Designing a minibinder for a DUF4843 domain-containing protein

How can a small protein grip a surface where aromatic rings, charged side chains and backbone amides lie close together? It must cover the nonpolar parts while giving buried polar groups substitutes for the water they lose. Here a 65-residue minibinder faces that task on a DUF4843 domain-containing protein from Cytophagales. Every structure and outcome below comes from prediction, not experiment.

Target sequence: MKKNLSALLMVIGLATSCFKEYDYTFDQAGLVEFEDAVRNAPAPGAAFPIIGVPRTQGVRNLQVNLVGRPLPSPEILSISVDTAVSAFLSPTIIRAVEGTHFRLNEREIILKADTNFTVCPFTILNPGVVAGRQALVVLRLEGGPTVLPSENYRRVGFRIDLR

Starting binder: MELDESVKFIFRFPDGSKFTIFYYRKDGKYYRNITFYDKGSSDYLYNKDFPISKERYERVIRSYQ

Modelled complex:
Amino acid sequence: MKKNLSALLMVIGLATSCFKEYDYTFDQAGLVEFEDAVRNAPAPGAAFPIIGVPRTQGVRNLQVNLVGRPLPSPEILSISVDTAVSAFLSPTIIRAVEGTHFRLNEREIILKADTNFTVCPFTILNPGVVAGRQALVVLRLEGGPTVLPSENYRRVGFRIDLR
Amino acid sequence: MELDESVKFIFRFPDGSKFTIFYYRKDGKYYRNITFYDKGSSDYLYNKDFPISKERYERVIRSYQ
């Protein structure tokens, strides 16, 4: 009589998917995030992506997604221009000026009840050619009364090509 | 053979509903899936895959190994 230790070891050695599950109790409605911040990679070492866009782009409807339970009533979400950008500036990358390089007229947008996204109109303005220059603007989600901004995906930058 | 790594976060609401955020890779591409389950249901109410960069995916995997 021989027990087959090789068969036992092969059974124990059967591959399983290598994954981790993290289980939380969540007492908030959810998180809000920029679609462009999720979809695009930041540069190495950066916390958020900066997307190159042509000065001729015009209106870019920024999608803002709800991650979580759809809300039972509408909620106003706030968006701001993040002015703490000096670390990203250089002789060729200047601070974008609202009214010259971009327009963000709607800083409060409505996330309707029972939906999972909304849009924020963001306008790229064309001031004409500026040799060797690009203009940088960073947008930041501030969230709403019950939905909080996602720390990983609340910021997205735009580098407007003036060349 | 190294198996594909993935990370799932499960967020449970007091009413018994939940949503999950699932980072995975498939066919050389990288994804962030968001799924919401209404209370008492094994079927999702919505499910969306977001294609993401390798760098986004790897940051999460490294942070939650």

Each variant is made from, and compared with, the parent sequence, meaning the best design so far. Replacements are always in the binder.

1. Problem: The starting binder has no reliable placement on the target. Are F36Q in strand 3 and R56Q in the helix likely to hurt the interaction? Solution: Yes, they are predicted to hurt it. The variant cannot be placed reliably either, so contacts offer no explanation.

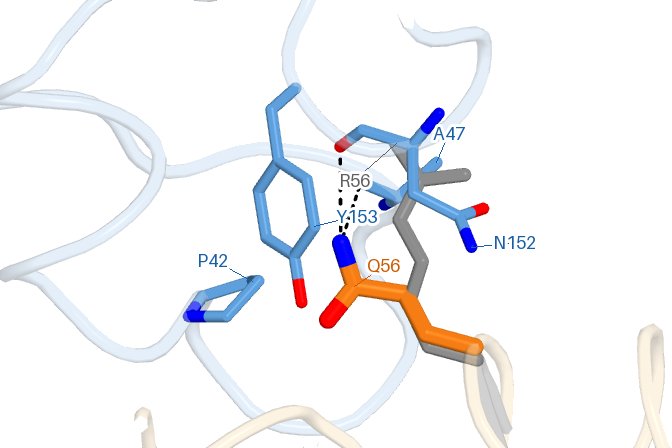
R56Q near target P42, A47, N152 and Y153, with the old binder laid onto the new pose, the old side chain gray, the new one orange and target residues blue. Only one of the repeated predictions is pictured each time, with dashes for its possible hydrogen bonds; the text goes by what most predictions agree on, which may be fewer bonds.

2. Problem: F9I and I21V shrink nonpolar residues in strands 1 and 2, whose partners are still uncertain. Does this variant bind more tightly or more loosely than the parent sequence? Solution: More loosely, by prediction. Its position stays unresolved, and so does the cause.

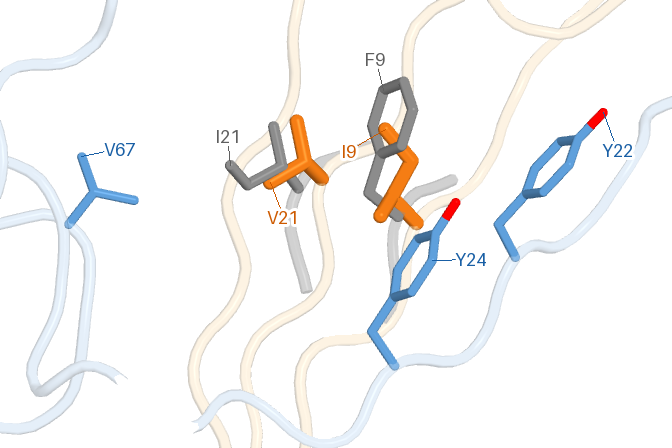
F9I and I21V with target Y22, Y24 and V67.

3. Problem: Does S53Q, at a loop serine with no assignable contacts, favour or disfavour binding? Solution: It favours predicted binding, and the variant becomes the parent sequence. Q53 forms a backbone hydrogen bond with the backbone of target R39, rests against and hydrogen-bonds to N40, and bonds to the backbone of A41. The longer polar side chain probably reaches partners that serine cannot, helping to settle the binder.

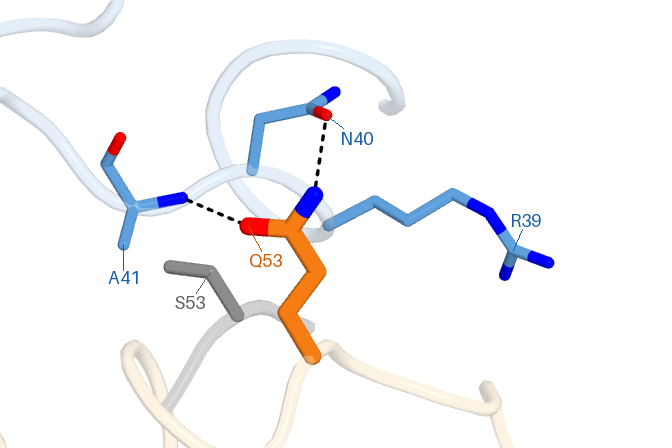
S53Q with target R39, N40 and A41.

4. Problem: V7 in strand 1 touches target K20 and Y22, while Y64 in the helix lies against target Y22 and hydrogen-bonds to it through the backbone. Would V7I with Y64D change binding? Solution: Yes, modelled binding is far stronger, and both replacements are kept. I7 retains valine's partners, while D64 still touches and hydrogen-bonds to target Y22 and adds a salt bridge to K20. Elsewhere contacts shift, with binder I10 gaining target E21 and binder S17 losing target R69. The charge pair plausibly helps, but neither replacement is tested alone.

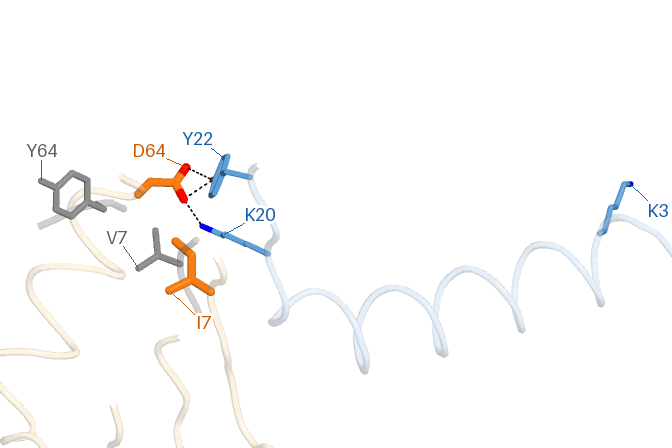
Y64D and V7I with target K3, K20 and Y22.

5. Problem: In strand 1, F9 meets target Y22, and F13 meets target F26, G68 and R69. Is F9I with F13M likely to hurt the interaction? Solution: Yes, the predicted damage is large. I9 touches target Y22 and Y24, while M13 keeps target F26 but trades G68 and R69 for A29. Flat rings may fit this aromatic stretch better, though the blame cannot be divided.

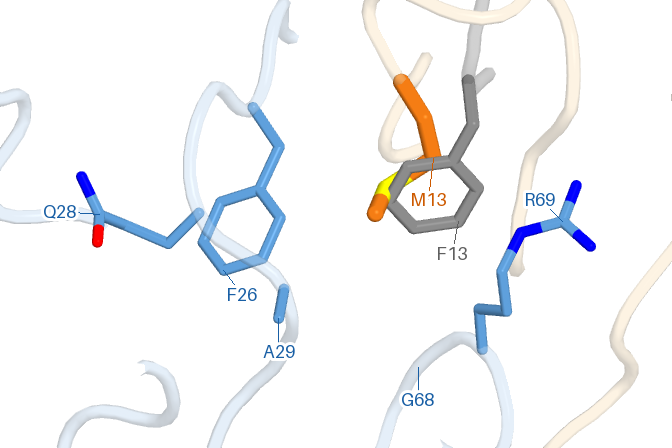
F13M with target F26, A29, G68 and R69.

6. Problem: F11 in strand 1 lies against target Y24 and F26. K48 in strand 4 forms a salt bridge with target E35 but sits near the target's positive R39. Does F11L with K48H bind more tightly or more loosely? Solution: More tightly, in the model, and both replacements enter the parent sequence. L11 keeps both aromatic partners, while H48 rests on target E35 and hydrogen-bonds to it and Q63. Largely neutral histidine may satisfy the acid without repelling the arginine, although leucine could also contribute.

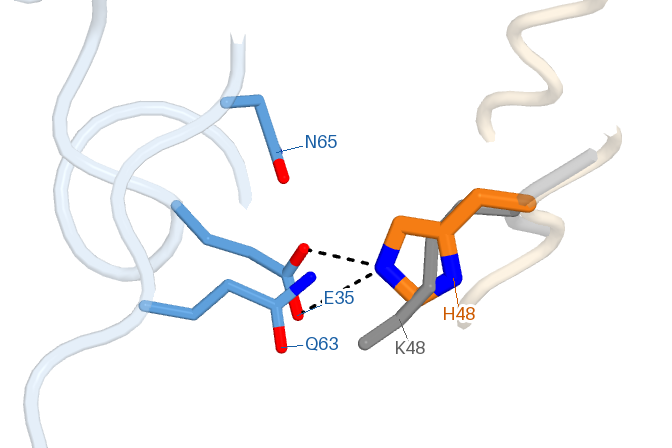
K48H with target E35, Q63 and N65.

7. Problem: R32 in strand 3 forms a salt bridge with target E33 and touches V38, while H48 bonds to target E35 and Q63. Comment on whether R32Y with H48K favours binding. Solution: The pair strongly disfavours predicted binding, leaving no dependable placement. An earlier parent sequence docks with K48, so suspicion falls on removing the arginine's charge, without proof.

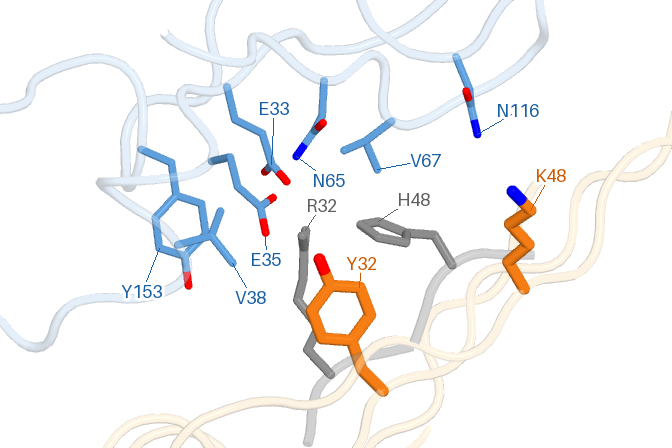
R32Y and H48K with target E33, E35, V38 and N65.

8. Problem: E55 in the helix only grazes target A41. Would E55A make the binder bind any differently? Solution: No, the prediction is essentially unchanged, and E55 stays. Alanine makes the same glancing contact, suggesting that this side chain contributes little.

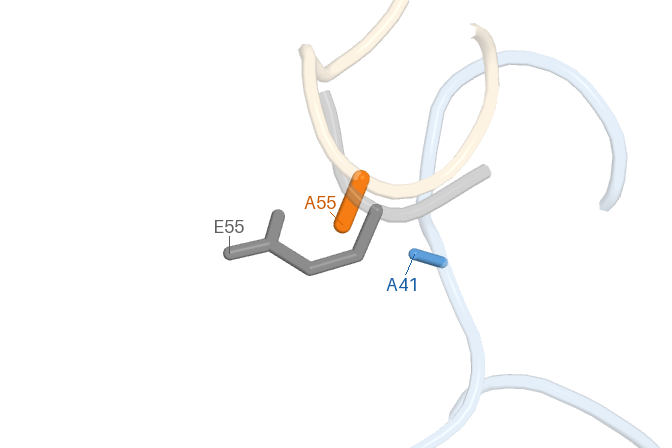
E55A beside target A41.

9. Problem: S6 in strand 1 pairs its backbone with those of target C18 and K20. Is S6A likely to hurt the interaction? Solution: No, the computed interaction stays about the same, and S6 is retained. A6 keeps both hydrogen bonds and also touches target F19. Backbone pairing presumably works with either small side chain.

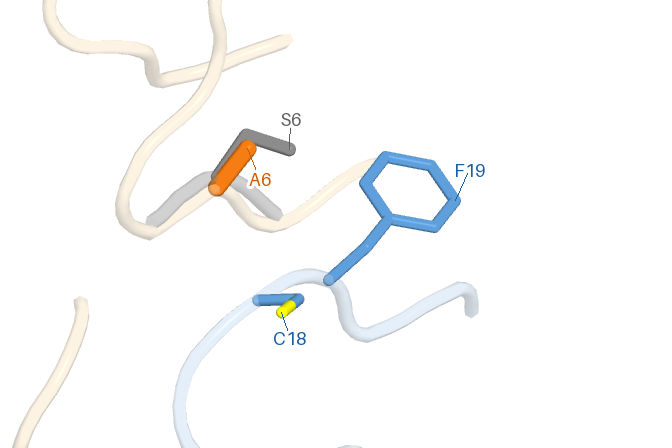
S6A with target C18 and F19.

10. Problem: L45 in strand 4 has no consistent target partner, and loop residue I52 leans on target V38 and R39. Does L45K with I52V bind more tightly or more loosely? Solution: Neither; it is expected to bind about as well and is not adopted. K45 forms a salt bridge with target D114, and V52 keeps isoleucine's partners. The new charge pair may barely repay the water it displaces, or the replacements may offset each other.

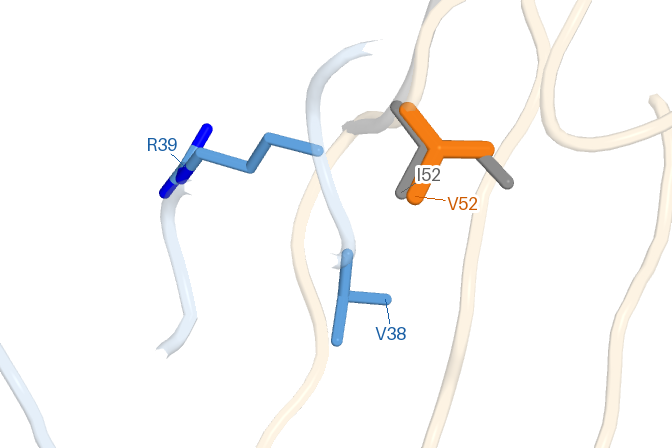
I52V with target V38 and R39.

11. Problem: Loop residue P14 touches target D27, and Q53 hydrogen-bonds to target R39, N40 and A41. Does P14N with Q53L favour or disfavour binding? Solution: It greatly disfavours modelled binding, and the binder's position becomes uncertain. Leucine cannot make side-chain hydrogen bonds, and losing proline may loosen its loop. Either could be responsible.

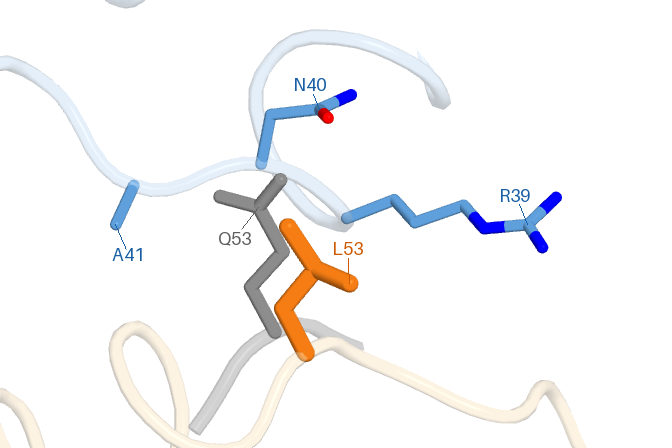
Q53L with target R39, N40 and A41.

12. Problem: F13 sits against target F26, G68 and R69, while Q53 bonds to target R39 through A41. Would F13Y with Q53P alter binding? Solution: Yes, predicted binding is weaker. Y13 loses target G68 but hydrogen-bonds to the R69 backbone. P53 touches glutamine's former partners without any hydrogen bonds. Proline's lack of a backbone NH and a polar side chain is a plausible cause, though tyrosine may share the blame.

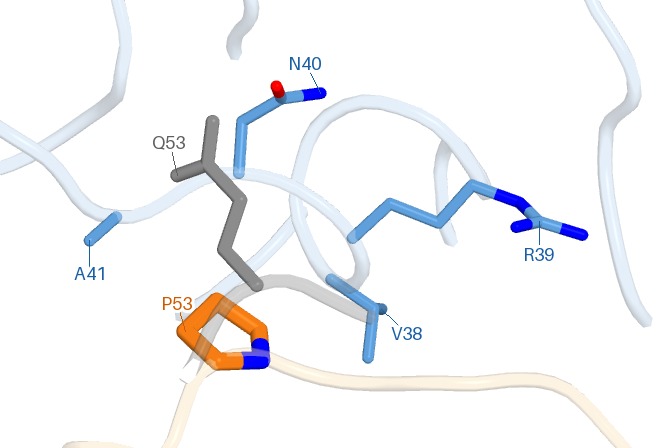
Q53P with target V38, R39, N40 and A41.

13. Problem: R32 engages target E33 and V38, and V60 in the helix just brushes target Y153. Is R32K with V60E likely to hurt the interaction? Solution: Yes, severely, according to the model. K32 keeps the salt bridge but loses target V38, E60 hydrogen-bonds to target Y153, and binder P51 loses its hydrogen bond to target R39. Arginine's broad tip may matter beyond its charge, or glutamate may be costly to bury.

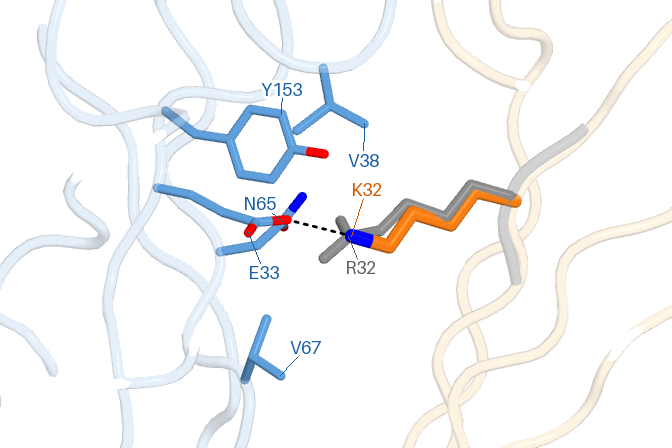
R32K with target E33, V38, N65, V67 and Y153.

14. Problem: Binder F19, in strand 2, covers target V67 and G68. Does the F19Y variant bind more tightly or more loosely? Solution: More loosely, as computed. Y19 keeps only target V67, binder I21 loses that same valine, and binder Y23 loses its hydrogen bond to target Y153. The added hydroxyl is the sole change, so it probably fits this nonpolar patch poorly and displaces its neighbours.

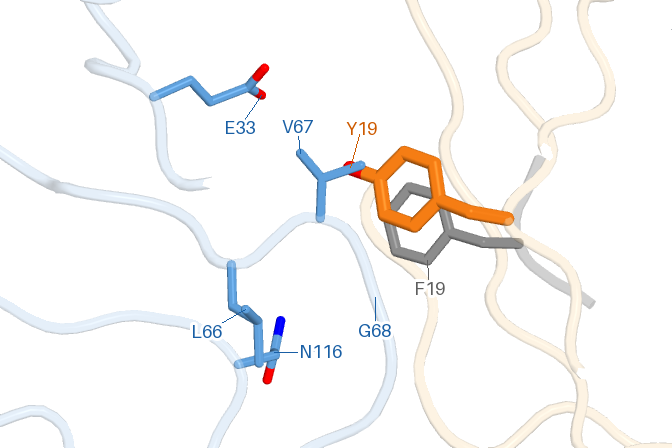
F19Y with target E33, L66, V67 and G68.

15. Problem: R12 in strand 1 forms a salt bridge with target D23 and pairs with the backbones of Y24 and F26, while P14 touches target D27. Comment on whether R12Y with P14Y favours binding. Solution: It heavily disfavours predicted binding, and no trustworthy placement remains. Removing a charge partner and a rigid proline together may unsettle the end of the paired strand.

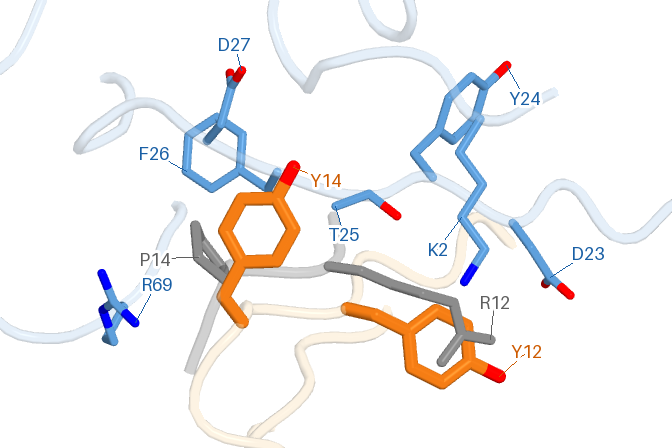
R12Y and P14Y with target D23, Y24, F26 and D27.

16. Problem: Binder F19 covers target V67 and G68, and F36 in strand 3 lies against target R69 and P70. Would F19Y with F36I bind any differently? Solution: Yes, it is predicted to bind far more weakly. Y19 keeps both partners, but I36 only skims target G68, and binder D15 loses its salt bridge to target R69. Because F19Y alone costs less, losing the ring at 36 probably adds harm in this background.

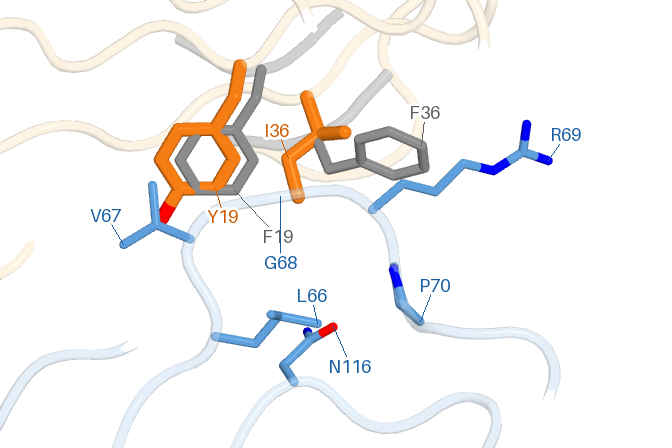
F19Y and F36I with target V67, G68, R69 and P70.

17. Problem: R32 contacts target E33 and V38, and Y46 in strand 4 rests on target N116 and F117. Is R32K with Y46F likely to hurt the interaction? Solution: Yes, the expected loss is large, and the binder cannot be placed with confidence. Every variant replacing R32 fares much worse, which suggests a need for arginine, but each carries a second replacement, here the removal of a hydroxyl.

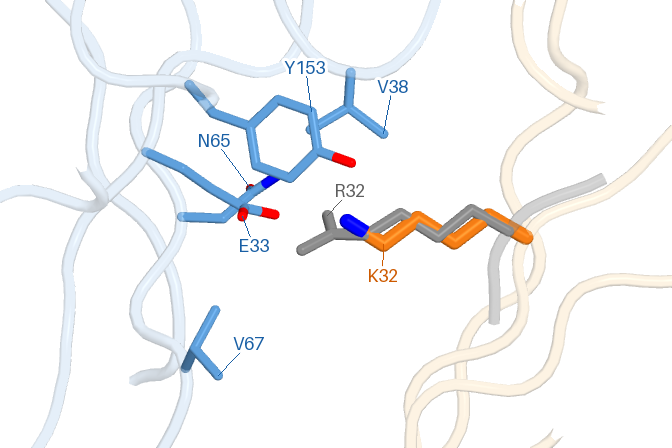
R32K with target E33, V38, N65, V67 and Y153.

The best design is variant 6, which carries V7I, F11L, K48H, S53Q and Y64D. It is predicted to bind far better than the start, with a confidently modelled interface.

Final binder: MELDESIKFILRFPDGSKFTIFYYRKDGKYYRNITFYDKGSSDYLYNHDFPIQKERYERVIRSDQ

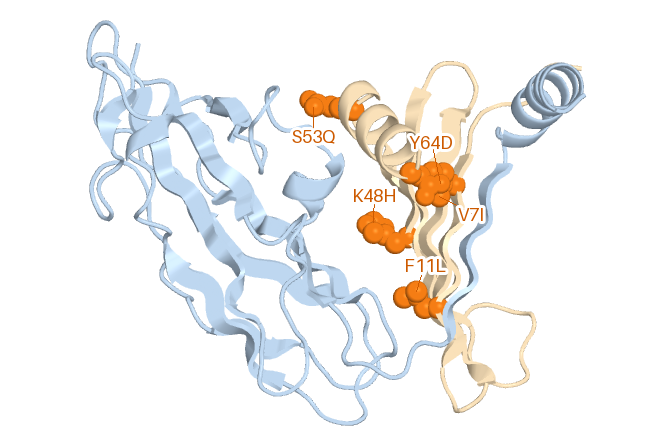
The final complex, with the target pale blue, the binder pale orange and side chains that differ from the start as orange spheres.

The predictions favour a binder whose first strand pairs, through the backbones of positions 6, 8, 10 and 12, with the target stretch from C18 to F26. Nonpolar side chains at binder 7, 9, 11 and 13 cover target Y22, Y24 and F26. Leucine serves at 11, while the favoured design keeps phenylalanine at 9 and 13, and also at 19 and 36, which face target V67 through P70.

Around this packing, the predictions favour closely matched polar groups: glutamine at 53 for target R39 through A41, arginine at 32 for target E33 and V38, and histidine at 48 for target E35 and Q63. Binder R12, D15 and D64 complement target D23, R69 and K20, respectively.

They argue against a hydroxyl at binder 19 and, less certainly because the replacements come in pairs, against removing interface rings, replacing R32 or P14, or making position 53 nonpolar. Alanine at 6 or 55 is tolerated, as is L45K with I52V, but an added contact does not by itself ensure tighter predicted binding.